User: The target is a YCII-related domain-containing protein from Actinomycetes.

Target sequence: MAEYFLVTQIPGPAWDESRPRREQDGWDEHATFVDGLVNEGVVVFGGPVGDPDFGPALLVFHAENETEIRRCLAGDPWMETILIIEGIQPWSIWVGTPPG

Starting nanobody, numbered sequentially: QVQLVESGGGSVQAGGSLRLSCAASGVTWRVRFKGWFRQAPGKQREFVAAISYKDDTTYYADSVKGRFTITRDNAKNTMYLQMDSLKPEDTAVYYCNALVLIVNGRARNYWGQGTQVTVSS

Backbone model:
């Protein structure tokens, strides 16, 4: 059964703080990849947390388990370079309705 | 704060080797990644290699994979970049880098002053 997960991503080893998020190497390819996950319904929504140019990112996944999430993200050219996964947490929605 | 001092740059013929060193001092216990970037004239600074201080995982840019090796000596708080099979396109100023995660997961880079590597054809 698919569940909701909070996936937190933080800057990885190739992050260069002299450049904002959209100027890190490979931004266009990364953005296109994540848009694809949204179009497939695996990512519900997400974006930067705190500082939009330099902070971490949060993605809400609708997926079977953590292993599937990591496999999906392995296709992202930013994974393990510009961003790394800090955490994957199951998310029980007790109030409100998820968008999308 | 983290202070970084590079050494080992120089000139070499294509196919040659160099070994860069980066000695770290200061508040190093907050460092998440330490590594190397480089900047050729007229280009943006680019990632070369890094090592994770959490678990010693190593990372390499595709352009250097198989030719460069990053290691560290914990006793000396020093990191090394062994550069083999050097090519003219490796010519750049090489910067030692420490990445620290601060408030809310934001990254902060600390940089050395850089060391020139020149590879002649």

Reply: All structures and binding changes here are computed, and none is confirmed by measurement.

User: Is L99K+A107S something I'd regret ordering?

Reply: No, predicted binding improves. In CDR3, L99 only grazes target G12 and W15, whereas K99 packs against P13 and E17, hydrogen-bonds to the W15 backbone and forms a salt bridge with E17. Position 107 moves from target P11 to E17. The pose shifts, costing binder R45 its salt bridge to target D16. Charge pairing plausibly helps, though neither substitution is isolated. This mutant becomes the template.

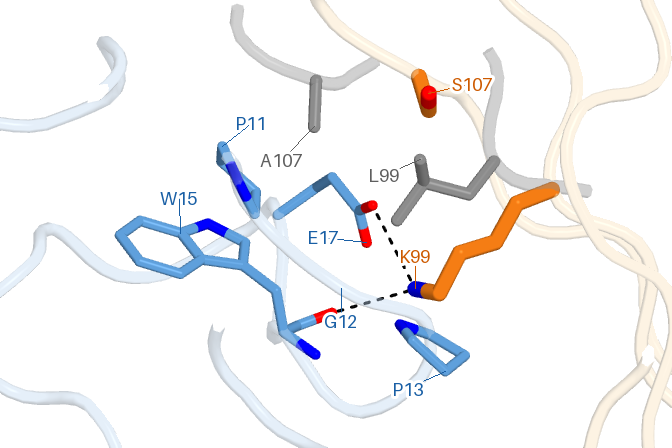
L99K+A107S near target P11, P13, W15 and E17, with old side chains gray, new ones orange and target residues blue. Dashes in these pictures mark polar contacts in a single prediction; the discussion ignores those that don't recur across predictions.

User: If we introduce R32K+N109V, should we expect improvement?

Reply: No, expect a steep decline, with no reliable pose. In CDR1, R32 only brushes target I10 and P11, while CDR3's N109 hydrogen-bonds to E17. Valine's side chain cannot make that bond, which may contribute.

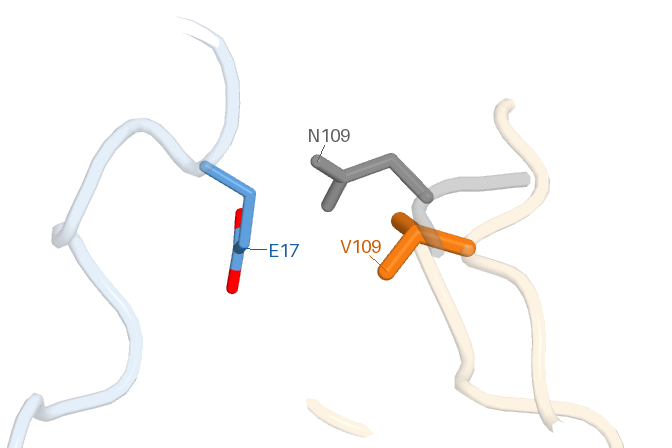
N109V overlaid on the earlier pose, beside target E17.

User: Will the target be bound less tightly after V31I+K99T?

Reply: Yes, far less tightly in the prediction, which finds no dependable pose. V31 in CDR1 has no stable contact to lose, but threonine is uncharged and probably too short to replace K99 against target E17.

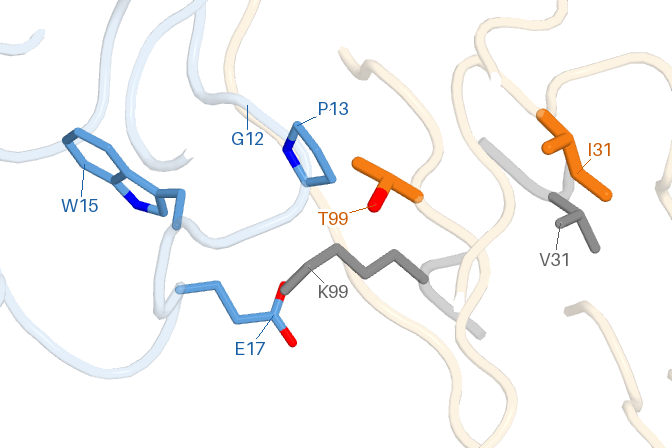
K99T and V31I, with target G12, P13, W15 and E17.

User: Would I regret T58I+K99T?

Reply: Probably; predicted binding is much worse. Position 58 in CDR2 stays off the target, and T99 loses the lysine's contacts. New salt bridges from binder R32 and K54 to target E86 don't compensate. Both K99T mutants fare badly, suggesting the lysine matters.

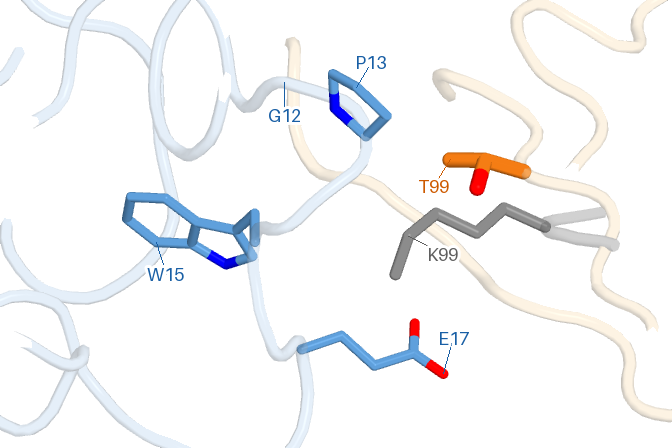
K99T with target G12, P13, W15 and E17.

User: Should we expect improvement from A50I+R106V?

Reply: No, expect a large decline, and no convincing pose. CDR2's A50 sits against target P13, where isoleucine may crowd. CDR3's R106 pairs with target D51 and lies against F54, and valine lacks its charge and reach.

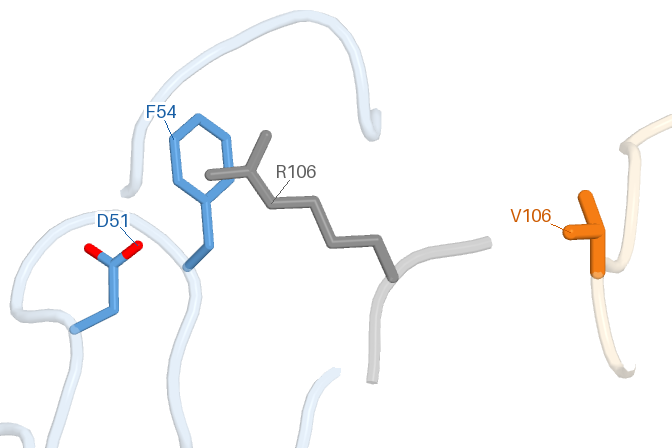
R106V overlaid on the earlier pose, near target D51 and F54.

User: Does R32L+Y59M loosen binding?

Reply: Yes, greatly, by prediction, and the pose is uncertain. CDR2's Y59 rests on target P13, E80 and I84, a surface methionine may cover poorly. Losing R32 could also be responsible, despite its marginal contacts.

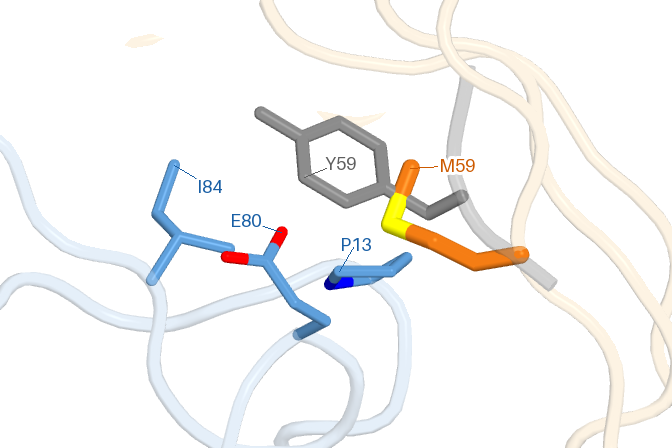
Y59M with target P13, E80 and I84.

User: Would I regret ordering R32S+F33G?

Reply: Probably; modelled binding is far worse, without a credible pose. CDR1's F33 covers target G12, P13 and I84. Glycine removes that hydrophobic packing and may loosen the loop, though R32S clouds the attribution.

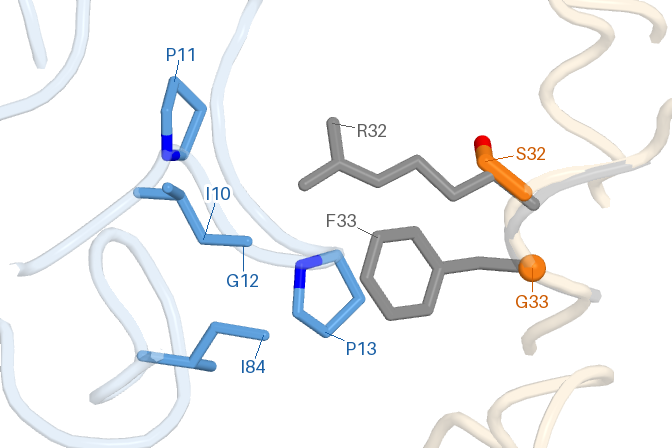
F33G and R32S overlaid on the earlier pose, near target I10 through P13 and I84.

User: If we introduce A50N+R106Y, should the binder improve?

Reply: No, expect a sharp decline, with no settled pose. Asparagine puts a larger, polar group against target P13, and tyrosine cannot keep R106's salt bridge to D51. Either could be costly.

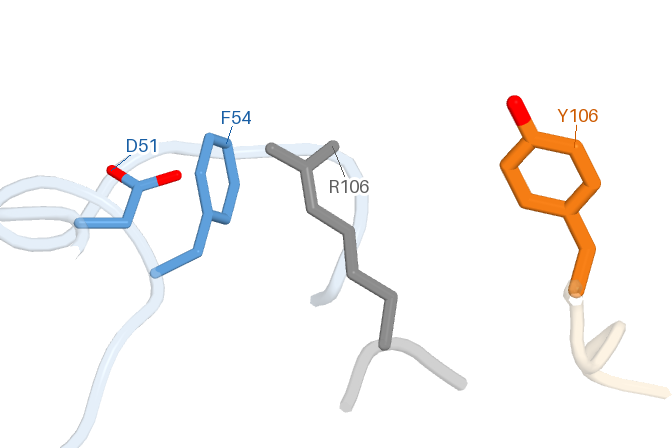
R106Y overlaid on the earlier pose, near target D51 and F54.

User: Will the target be held less tightly after S107L?

Reply: No, about equally tightly in the model. Leucine trades serine's contact with target E17 for P11. Binder R45 regains target D16, while Y59 leaves I84. Position 107 seems tolerant, which hints that K99 drove the earlier gain. The template keeps serine.

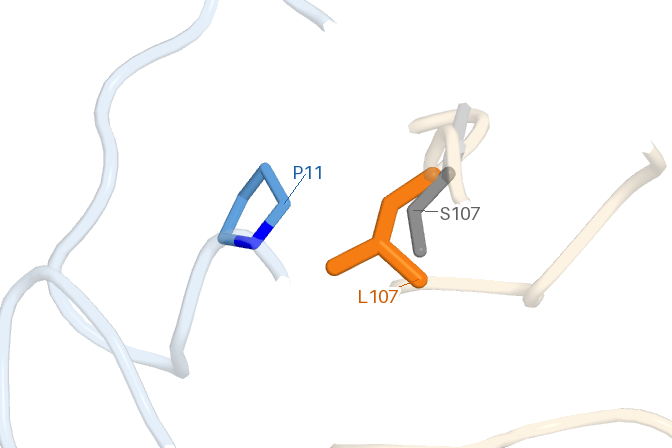
S107L beside target P11, with the old binder overlaid on the new pose.

User: Is A50L+Y59S an order I'd regret?

Reply: Probably; predicted binding falls steeply, and no pose is trustworthy. Both positions touch target P13, and serine gives up the tyrosine's broad packing. Every larger residue tried at 50 accompanies a decline, suggesting limited room, though each has a partner substitution.

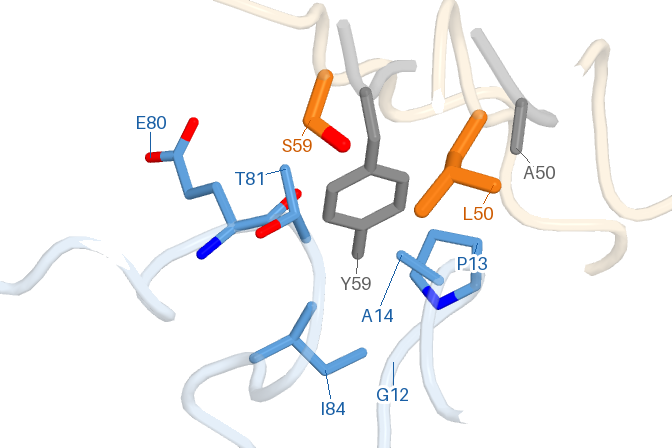
Y59S and A50L overlaid on the earlier pose, near target P13, E80 and I84.

User: Should we expect R32I+R106P to help?

Reply: No, expect a decline. Neither new residue keeps a steady contact, so R106's hold on target D51 and F54 disappears and the pose shifts. Proline may also constrain CDR3 unfavorably.

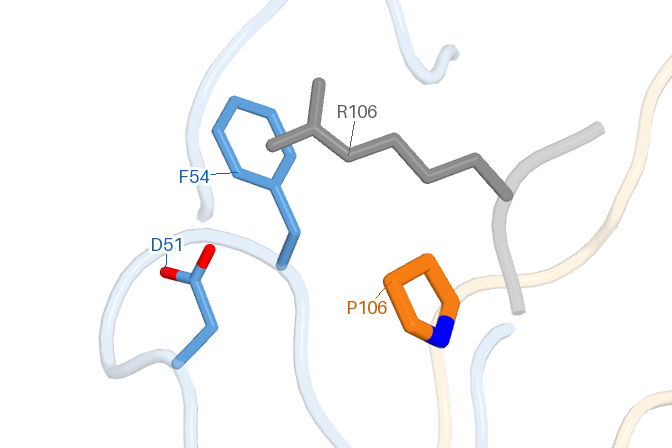
R106P with target D51 and F54.

User: Will binding be weaker after F33R+R106L?

Reply: Yes, much weaker by prediction, with no reliable pose. Arginine brings charge to the nonpolar patch of target G12, P13 and I84, a likely mismatch, while leucine cannot pair with D51.

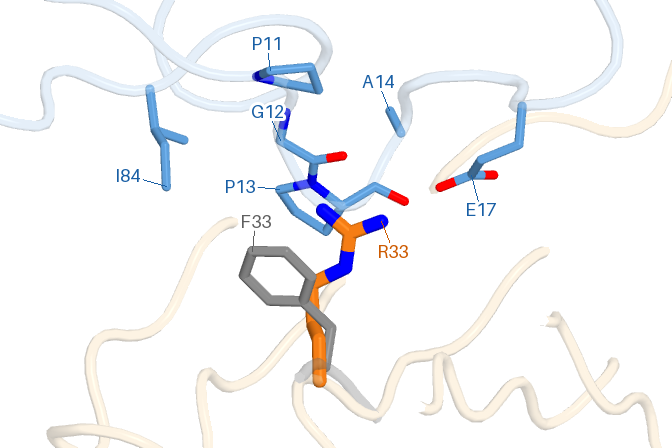
F33R overlaid on the earlier pose, near target G12, P13 and I84.

User: Would I regret N109S?

Reply: No, predicted binding improves. Serine keeps the hydrogen bond to target E17, and binder S107 now bonds to it too. Framework F37 regains target A14, although binder F47 leaves T81 and Y59 leaves I84. The smaller side chain may let CDR3 settle around the glutamate. This becomes the template.

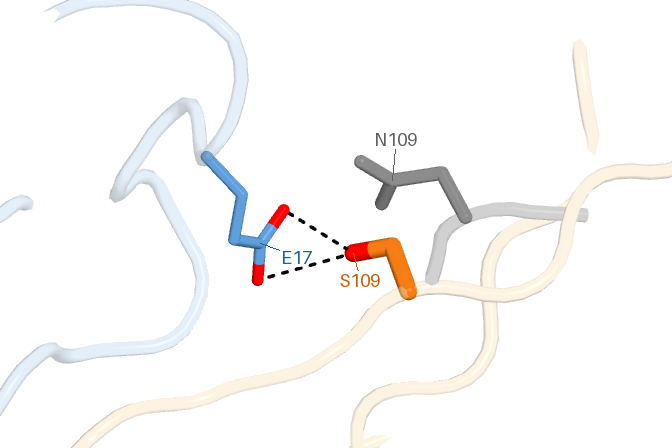
N109S beside target E17.

User: With R32T+S109T, should we expect improvement?

Reply: No, expect a large decline and no dependable pose. Threonine retains a hydroxyl for target E17, but its branching may fit poorly. R32 now only grazes target I84, yet every mutant replacing it declines, which its contacts don't explain.

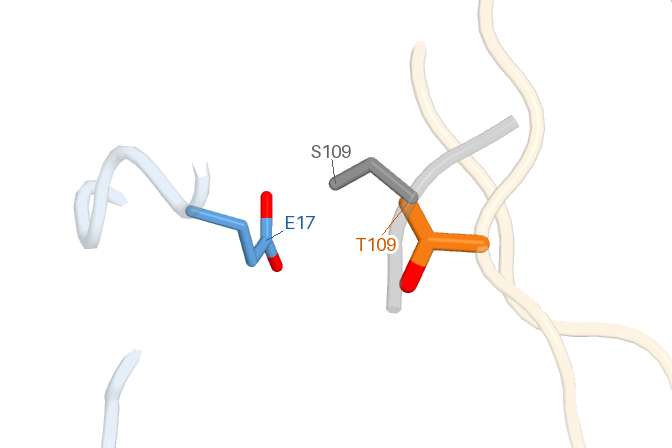
S109T overlaid on the earlier pose, beside target E17.

User: Will the target be bound less tightly after N104D+R108Y?

Reply: No, more tightly, the model predicts. Both CDR3 positions remain peripheral, 104 near target P56 and 108 near E17. Binder Q44 gains packing on target R19, while R106 loses its D51 salt bridge, so that bridge appears dispensable. The contacts don't clearly explain the gain. Both substitutions join the template.

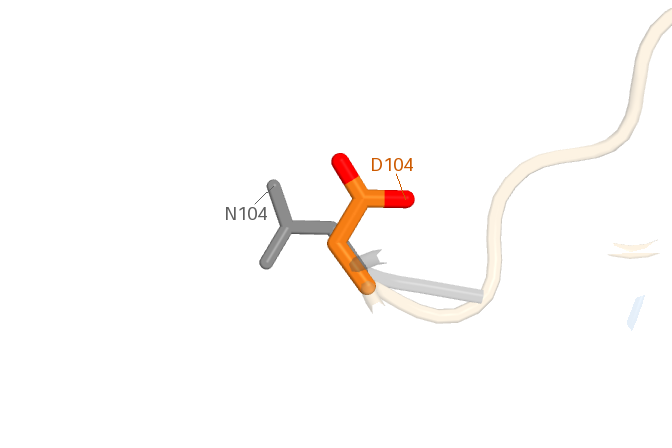
N104D, with no target residue close enough to draw.

User: Is K34I+Y59K something I'd regret?

Reply: No, computed binding improves. Position 34 in CDR1 has no steady target contact before or after. K59 gives up the tyrosine's contact with target P13 but still lies against E80, so a ring isn't required here. Its positive charge may suit that glutamate, though no salt bridge appears and I34 could help indirectly. Both are carried forward.

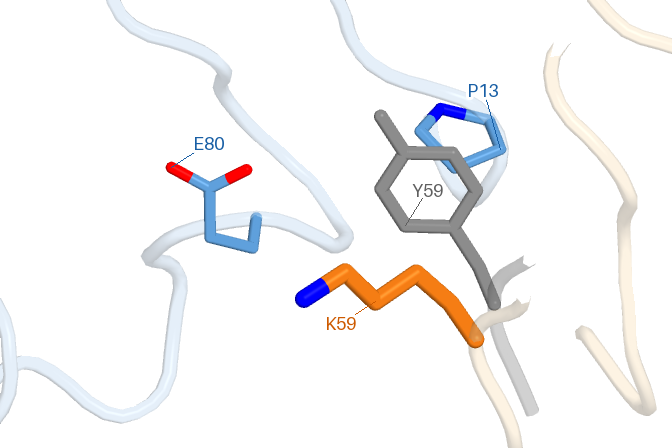
Y59K with target P13 and E80.

User: If we introduce R106Y+S107Y, should the binder improve?

Reply: No, expect a decline. Y106 exchanges target F54 for packing on D51, G55 and P56, and hydrogen-bonds to the D51 backbone. Y107 lies against target I10 and P11, but serine's bond to E17 goes, as does K99's salt bridge. The added packing apparently cannot repay that loss, so the template stands.

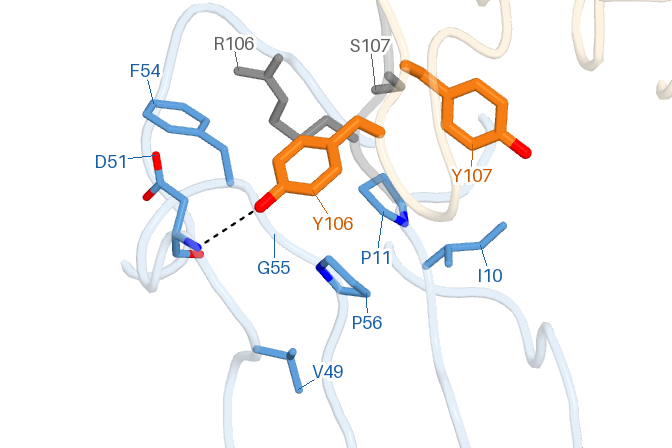
R106Y+S107Y with target I10, P11, D51, F54, G55 and P56.

User: Which design comes out best, and what does this target want?

Reply: The best carries K34I+Y59K+L99K+N104D+A107S+R108Y+N109S. Its predicted binding is far better than the starting nanobody's, with a confidently modelled interface.

Final sequence: QVQLVESGGGSVQAGGSLRLSCAASGVTWRVRFIGWFRQAPGKQREFVAAISYKDDTTKYADSVKGRFTITRDNAKNTMYLQMDSLKPEDTAVYYCNAKVLIVDGRSYSYWGQGTQVTVSS

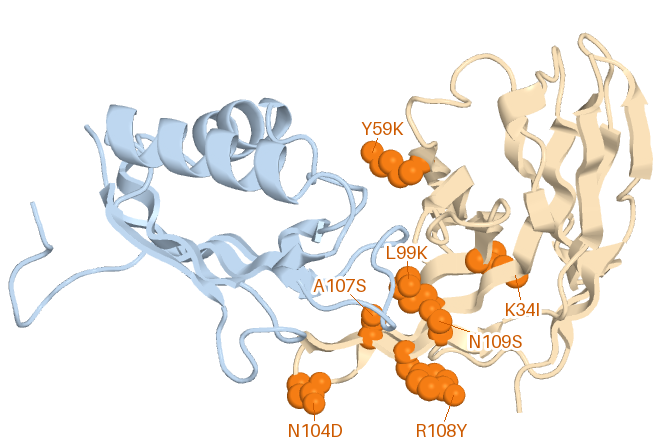
The final complex, with the target pale blue, the binder pale orange and side chains differing from the start as orange spheres.

The predictions favor surrounding target E17 with a long, positive side chain at binder position 99 and small hydrogen-bonding serines at 109 and, less strictly, 107. Around target G12, P13 and A14, they favor nonpolar packing from binder F33, F37 and F47, with a small alanine at 50. Framework Q44 and R45 supply polar partners for target R19 and D16, while binder K59 lies against E80 and R106 against F54.

They disfavor threonine at 99, glycine or arginine at 33, larger residues at 50, valine or threonine at 109, and replacing R32 or R106. Those cautions all come from paired substitutions, so individual blame is uncertain. Extra packing looks like a poor trade when it costs the polar contacts with target E17.